Researcher: The target is a nonstructural protein from Microvirus sp.

Target sequence: MKKLYAIIDTASTLIIGGVHVFAHDAAAIRFFGDLVGDPQTMMGRHPNDHNLLALASLDEETGELLTDGCPSVVVTGAALKASQQQAQEQAERSNG

Starting minibinder sequence: SSESRRELIRLQLEALAEMQNSDDPEAAYERARAKAKATLPDMSRETIDRRFSAVLEIFRRNRRFRQQ

Structure prediction before any mutation:
Amino acid sequence: MKKLYAIIDTASTLIIGGVHVFAHDAAAIRFFGDLVGDPQTMMGRHPNDHNLLALASLDEETGELLTDGCPSVVVTGAALKASQQQAQEQAERSNG
Amino acid sequence: SSESRRELIRLQLEALAEMQNSDDPEAAYERARAKAKATLPDMSRETIDRRFSAVLEIFRRNRRFRQQ
Repeated sequence: MKKLYAIIDTASTLIIGGVHVFAHDAAAIRFFGDLVGDPQTMMGRHPNDHNLLALASLDEETGELLTDGCPSVVVTGAALKASQQQAQEQAERSNG
Repeated sequence: SSESRRELIRLQLEALAEMQNSDDPEAAYERARAKAKATLPDMSRETIDRRFSAVLEIFRRNRRFRQQ
């Protein structure tokens, strides 16, 4: 069982970069986090304007798309960016 | 075949993204469904239609969710 994910621009409600398939939320969060941490992307420049959503589940054995607790917000860009900044600040204090 | 199933899934994901971003989601849906039939001529029309009905359901649920 996998899920479908998309990054949504909250101002326009548009999907940015298509629909992605990951086995679990942690993989999708890593993917979104790489974009949020990249200042050359819209997500990196405007994390407060982007959220990661789970859109549906995919049963790979049957090919069926199911709603199974979806849609839902997996993580907001704002929360993920704050977490990345907190981790960076902690690492800098440890290294001096 | 497993290759055909994976290609149909790819086309469904593409359709969902296009519909979510379109000013005319019905037209996007019909274009995507027609593309799937052209791309997978060995797959039954009923199977493709059933699978695209699921895309339409997911599109509607996600649109309602974002409007809340």

Modeller: Nothing here is measured in a lab: the structures and the effect of each replacement are all computed predictions.

Researcher: The first candidate is Leu16Lys/Ile58Val. The binder's Leu16 rests on target Val19, and its Ile58 on target Ala56 and Leu65. Is the complex predicted to strengthen or weaken?

Modeller: It weakens greatly, and no reliable pose emerges. A charge against a hydrophobic residue and a shorter side chain at 58 could each hurt. The starting design remains the parent, the best so far.

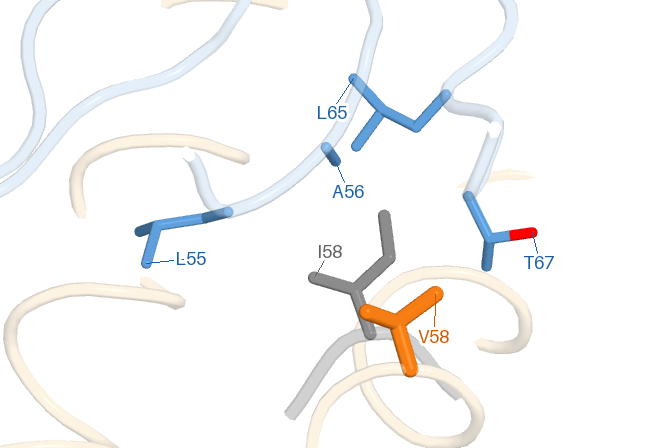
Ile58Val, laid onto the parent's pose, near target Ala56 and Leu65, with the old side chain gray, the new one orange and target residues blue. In every panel, a dashed line is a polar contact in that particular model; only those that persist from model to model count as bonds in the text.

Researcher: The binder's Arg51 lies against target Gly63 and hydrogen-bonds to its backbone. Is Arg51Lys tolerated without loss of predicted affinity?

Modeller: Yes, with predicted affinity about unchanged, so the parent stays. Lysine bonds to the backbone of target Thr62 instead. Another long, positive side chain can apparently serve this loop.

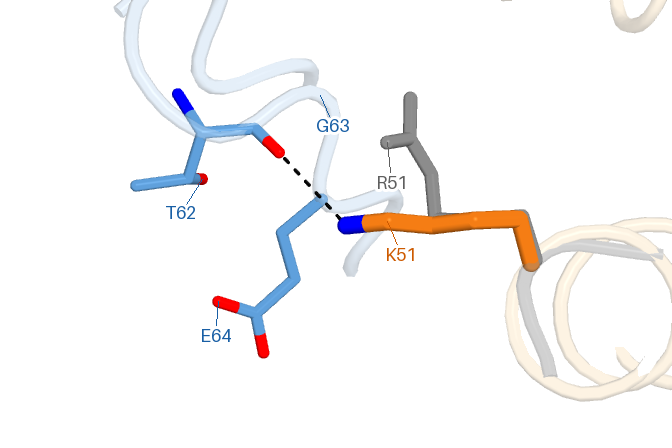
Arg51Lys beside target Thr62, Gly63 and Glu64.

Researcher: The binder's Asn21 touches target Leu14 and Ile15, bonding to the Ile15 backbone. Is modelled binding diminished with Asn21His?

Modeller: No, it is much the same, and the candidate is not adopted. Histidine still touches target Ile15 and bonds to the backbone of target Gly17, so one polar anchor seems to stand in for another.

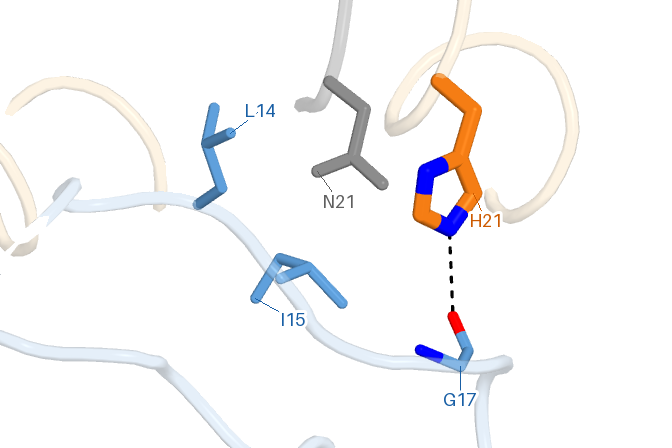
Asn21His with target Leu14, Ile15 and Gly17.

Researcher: The binder's Arg61 contacts target Thr67 and bonds to the target's Cys70 backbone, while its Asn62 grazes target Leu55 and Pro71. True or false: Arg61Ala/Asn62Thr changes predicted binding very little.

Modeller: False; predicted binding improves, and this becomes the parent. Ala61 settles against target Gly69 and Pro71, while the threonine remains marginal. The binder's Arg5 gains a bond to the target's Glu61 backbone, and its Gln12 reaches target Leu65. A small residue may let the helix seat better, but neither replacement can be credited alone.

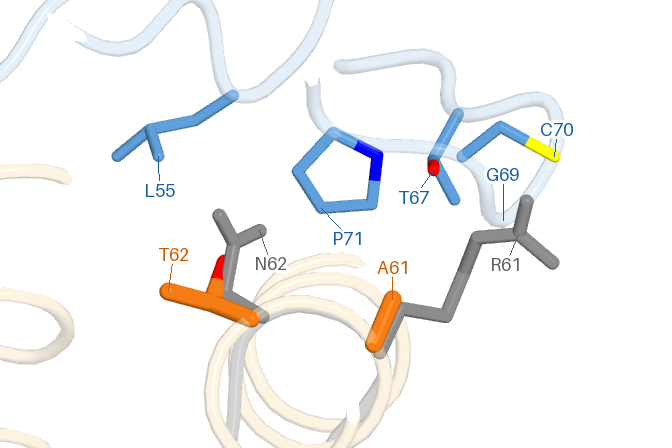
Arg61Ala/Asn62Thr near target Leu55, Thr67, Gly69, Cys70 and Pro71.

Researcher: Besides that bond, the binder's Arg5 touches target Gly63. Its Leu13 sits on target Leu4 and Val19. What consequence does Arg5His/Leu13Met have for computed binding?

Modeller: It becomes weaker, so both are dropped. Met13 keeps the leucine's partners and adds target Val21, but His5 only brushes target Thr62. The lost backbone bond is a plausible cause, though this pair cannot establish it.

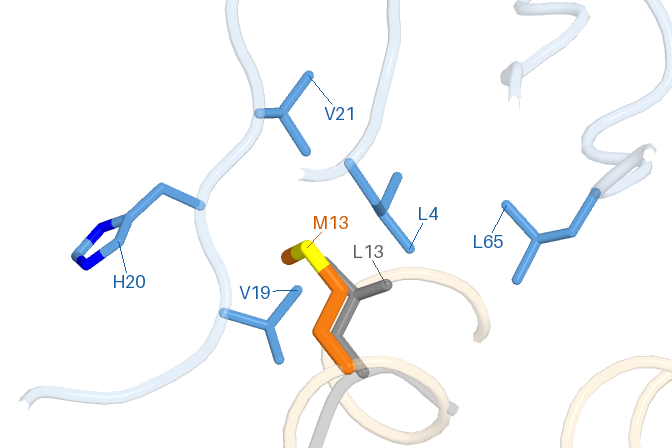
Leu13Met among target Leu4, Val19 and Val21.

Researcher: With Leu13 back on target Leu4 and Val19, and the binder's Arg50 making no lasting contact in this parent, does Leu13Val/Arg50Lys strengthen or weaken the modelled complex?

Modeller: It weakens it, and the parent stands. Val13 touches the same two residues, and Lys50 holds nothing steadily. Valine may fill the space less well, but the contacts give no clear explanation.

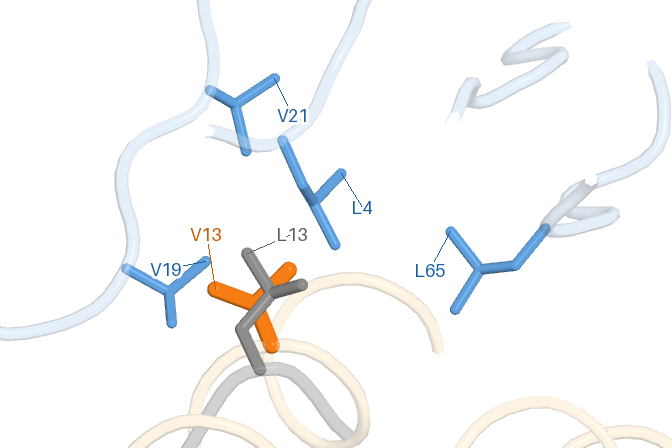
Leu13Val facing target Leu4 and Val19.

Researcher: The binder's Arg5 holds target Glu61 and Gly63, and its Ile58 now covers target Ala56, Leu65 and Thr67. Is Arg5Met/Ile58Leu tolerated in the prediction?

Modeller: No, much of the predicted affinity is lost, and it is discarded. Met5 touches target Thr62 without a hydrogen bond, and Leu58 keeps only target Ala56. Isoleucine's branching may suit this surface better, although the missing arginine could also be responsible.

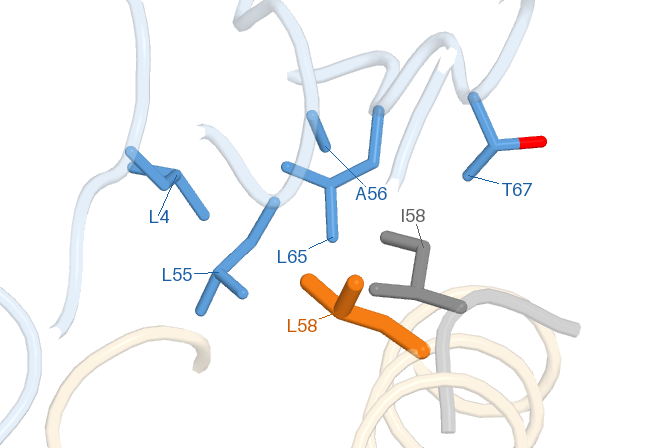
Ile58Leu by target Ala56, Leu65 and Thr67.

Researcher: Back to the binder's Leu13, on target Leu4 and Val19. Is predicted binding diminished with Leu13Phe alone?

Modeller: Yes, sharply, so leucine stays. The ring meets target Leu4, Val21 and Leu65 but leaves Val19. The binder also loses Arg5's backbone bond and Ala61's contact with target Gly69. A rigid ring is probably too bulky here and shifts the fit.

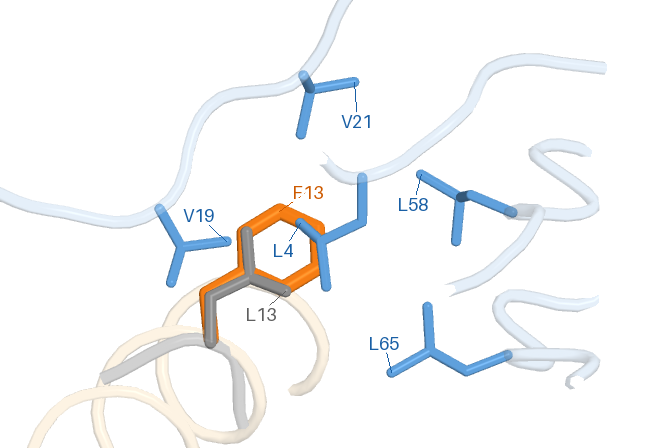
Leu13Phe among target Leu4, Val19, Val21 and Leu65.

Researcher: In this parent, the binder's Arg51 bonds to the backbone of target Thr62 and Gly63 and forms a salt bridge with target Glu64. True or false: Arg51Glu changes modelled binding very little.

Modeller: False; it deteriorates severely, with no dependable pose, and is rejected. Glutamate cannot donate those hydrogen bonds and would likely repel target Glu64. Since lysine is tolerated, positive charge seems to be what suits this acidic loop.

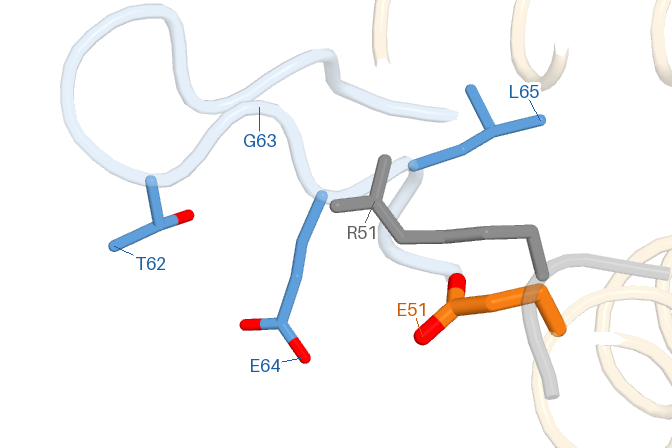
Arg51Glu next to target Thr62, Gly63 and Glu64.

Researcher: The binder's Leu16 leans on target Val19. What does Leu16Met do to predicted binding?

Modeller: It becomes weaker, so the parent is kept. Methionine retains target Val19 and adds target Leu4, but the binder's Arg5, Gln12 and Ala61 each lose a contact. Its extra reach may disturb the surrounding fit.

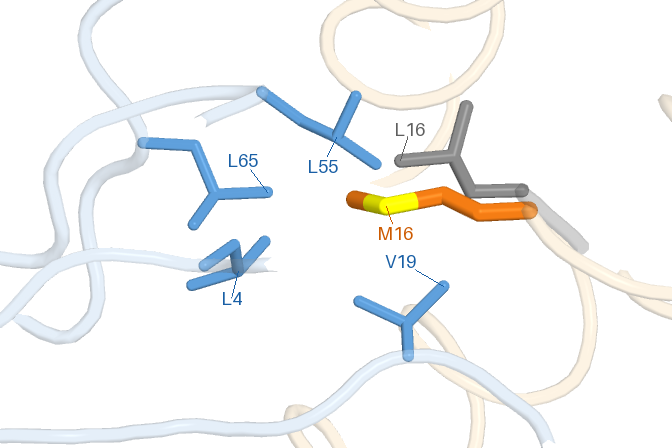
Leu16Met near target Leu4 and Val19.

Researcher: The binder's Asn21 grips target Leu14 and Ile15, and its Arg66 bonds to both backbone and side chain of target Thr13. Does Asn21Ala/Arg66Lys strengthen or weaken the computed complex?

Modeller: It weakens it greatly and goes no further. Neither new residue keeps a stable contact. Releasing two holds on the same target loop probably explains the loss, though their shares are unknown.

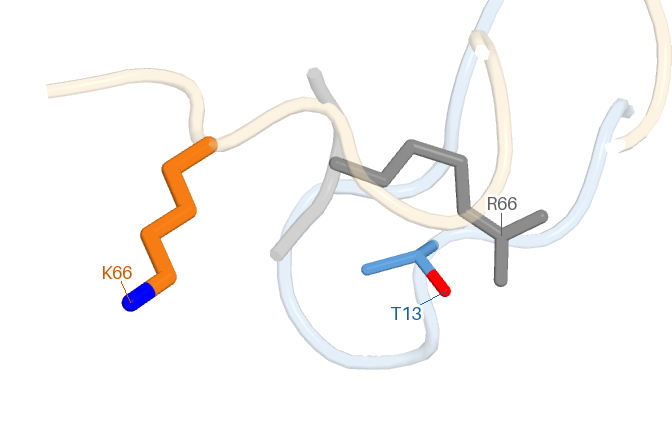
Arg66Lys beside target Thr13.

Researcher: The binder's Ala54 contacts target Leu65, and its Arg64 skims target Gly69. Is Ala54Gly/Arg64Ala tolerated without loss of predicted affinity?

Modeller: No, predicted affinity falls, and both are left behind. Neither position now touches the target consistently. Glycine removes a methyl group from the interface and tends to destabilize helices, making it the likelier cause, though it is not isolated.

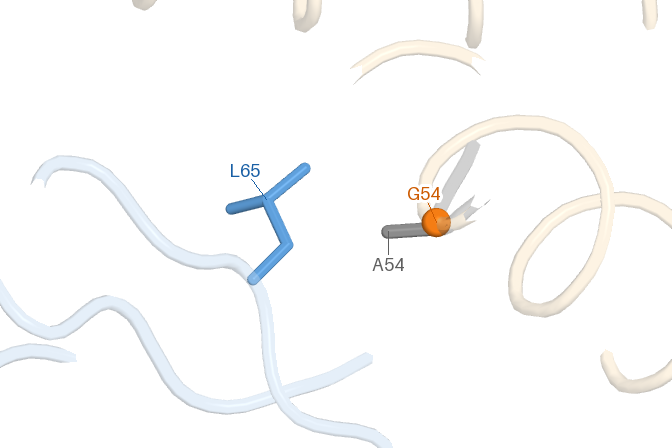
Ala54Gly opposite target Leu65.

Researcher: The binder's Arg66 lies against target Thr13 and hydrogen-bonds to it. Is modelled binding diminished with Arg66Met?

Modeller: No, it is enhanced, and this is the new parent. Methionine nestles against target Ile8 and Thr13, while the binder's Gln20 picks up a bond to that threonine's backbone. An uncharged, greasy side chain seems to suit this spot better, with the polar bonding supplied from elsewhere.

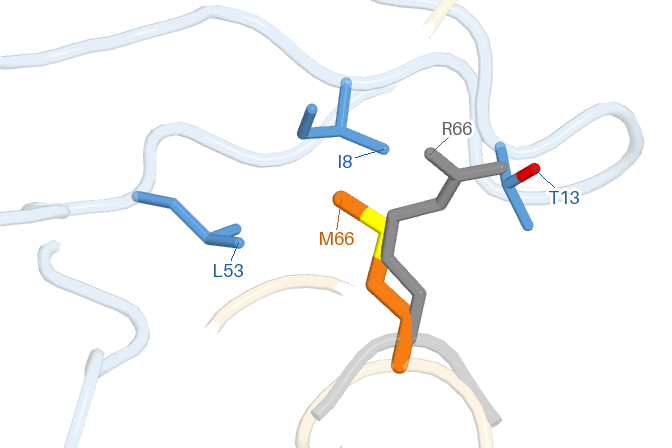
Arg66Met with target Ile8, Thr13 and Leu53.

Researcher: With the binder's Met66 on target Ile8 and Thr13, true or false: Met66Leu changes predicted binding very little.

Modeller: True, and methionine is retained. Leucine reaches the same two residues, suggesting that hydrophobic character matters more than methionine's particular shape.

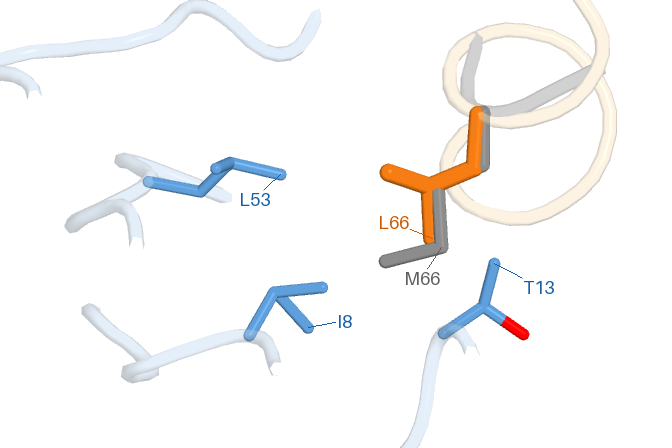
Met66Leu with target Ile8, Thr13 and Leu53.

Researcher: The binder's Leu13 still sits on target Leu4 and Val19. What consequence does Leu13Met alone have for computed binding?

Modeller: Essentially none, so the parent stays. Methionine keeps both contacts and adds target Val21; its flexibility may let it fit where phenylalanine struggles. This points to Arg5His as the trouble in the earlier pair, although the parent has since changed.

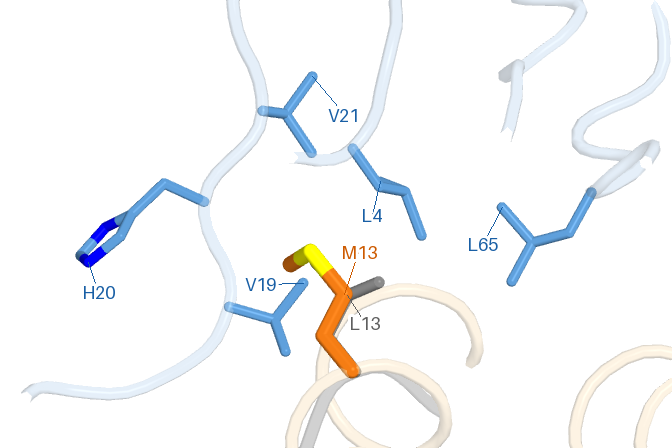
Leu13Met against target Leu4, Val19 and Val21.

Researcher: The binder's Asn21 touches target Leu14 and bonds to the target's Ile15 backbone, while its Arg64 has no lasting partner. Does Asn21Met/Arg64Leu strengthen or weaken the predicted complex?

Modeller: It weakens it greatly and is set aside. Met21 only grazes target Ile15, Leu64 finds no partner, and the binder's Gln20 loses its bond to target Thr13. Position 21 probably needs a hydrogen-bonding side chain, though both candidates lacking one carry a second replacement.

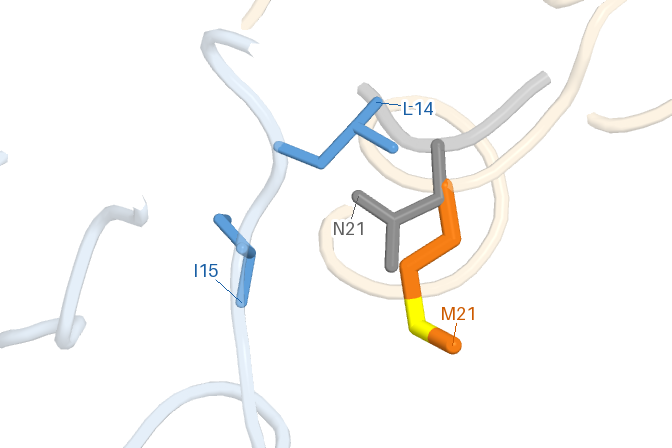
Asn21Met beside target Leu14 and Ile15.

Researcher: The binder's Arg64 holds nothing steadily. Is Arg64Lys tolerated in the prediction?

Modeller: Yes, with predicted affinity about level, and the parent is unchanged. Lysine also stays free of the target, as might be expected for a conservative swap outside the interface.

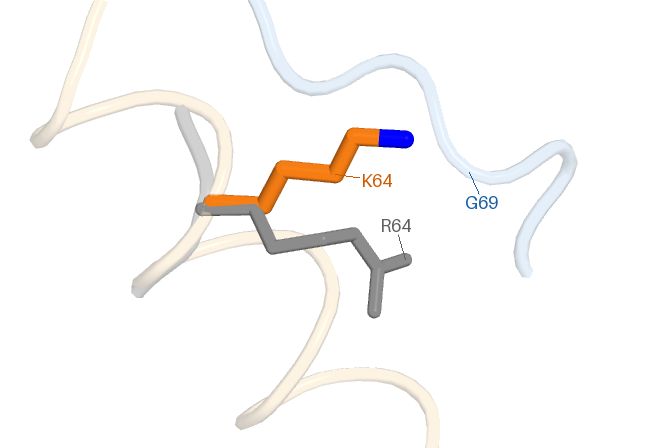
Arg64Lys near target Gly69.

Researcher: Leu13Asn/Arg64Tyr replaces that same free arginine and the binder's leucine on target Leu4 and Val19. Is predicted binding diminished?

Modeller: Yes, heavily, so neither is kept. Asn13 retains target Val19 but loses target Leu4, and Tyr64 makes no stable contact. A polar amide in a hydrophobic patch is the likelier problem, though the tyrosine may contribute.

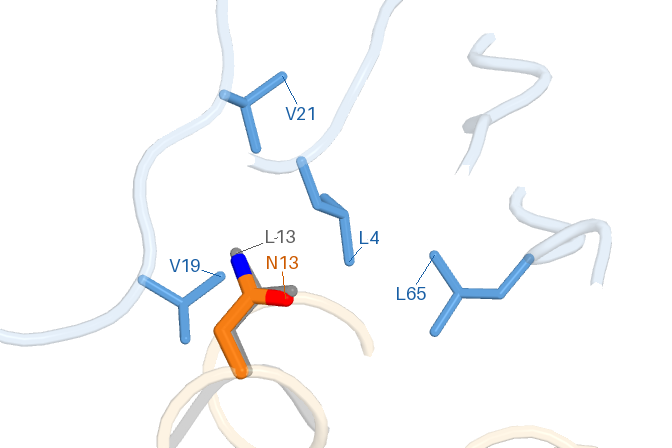
Leu13Asn facing target Leu4 and Val19.

Researcher: The binder's Ala17 lightly touches target Ile15, Gly18 and Val19, and its Ala54 now just brushes target Leu65. True or false: Ala17Tyr/Ala54Trp changes modelled binding very little.

Modeller: False; it deteriorates, and the parent stays. Tyr17 presses on target Ile15 and Gly18, and Trp54 on target Glu64 and Leu65. However, the binder's Arg51 loses its salt bridge and Arg5 its backbone bond. The added bulk may displace better interactions than it makes.

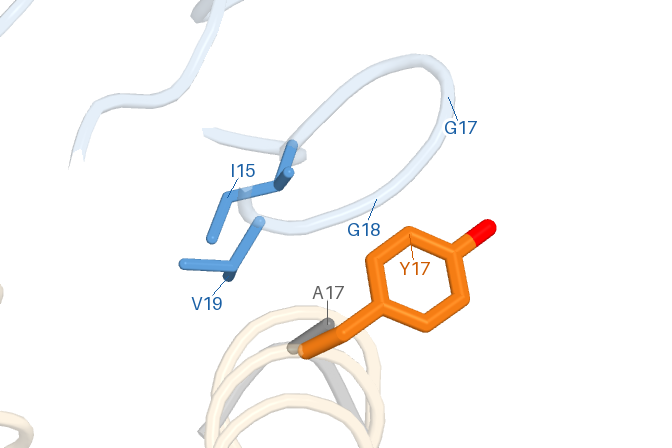
Ala17Tyr by target Ile15, Gly18 and Val19.

Researcher: Which design is best overall?

Modeller: The one carrying Arg61Ala/Asn62Thr/Arg66Met. It is predicted to bind far better than the start, with a confidently modelled interface.

Final sequence: SSESRRELIRLQLEALAEMQNSDDPEAAYERARAKAKATLPDMSRETIDRRFSAVLEIFRATRRFMQQ

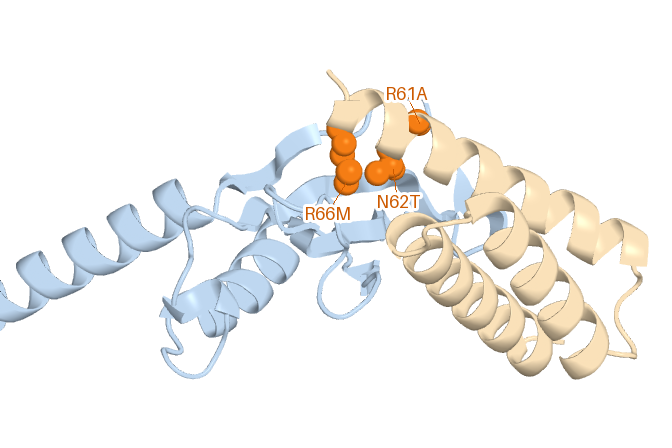
The whole final complex, with the target pale blue, the binder pale orange and side chains that differ from the start as orange spheres.

Researcher: What does this target want from a binder?

Modeller: The predictions favor medium-sized hydrophobic side chains from the binder's first and third helices against the target's strands. That means leucine or methionine at 13 and leucine at 16, around target Leu4 and Val19, and probably isoleucine at 58, over target Ala56 and Leu65. The binder's Ile9, on target Leu58, and Phe65, on target Leu53 and Pro71 to Val73, also carry the interface but are never varied. Methionine or leucine suits binder position 66, by target Ile8 and Thr13, and Ala61 is favored together with Thr62.

At the target's loops, the predictions favor a positive residue at binder position 51, near target Glu64, and probably arginine at 5 and a hydrogen-bonding residue such as asparagine or histidine at 21. They argue against a negative charge at 51, phenylalanine at 13 and methionine at 16. Less certainly, because the evidence comes from pairs, they disfavor polar residues at 13 and 16, glycine at 54, and large rings at 17 and 54.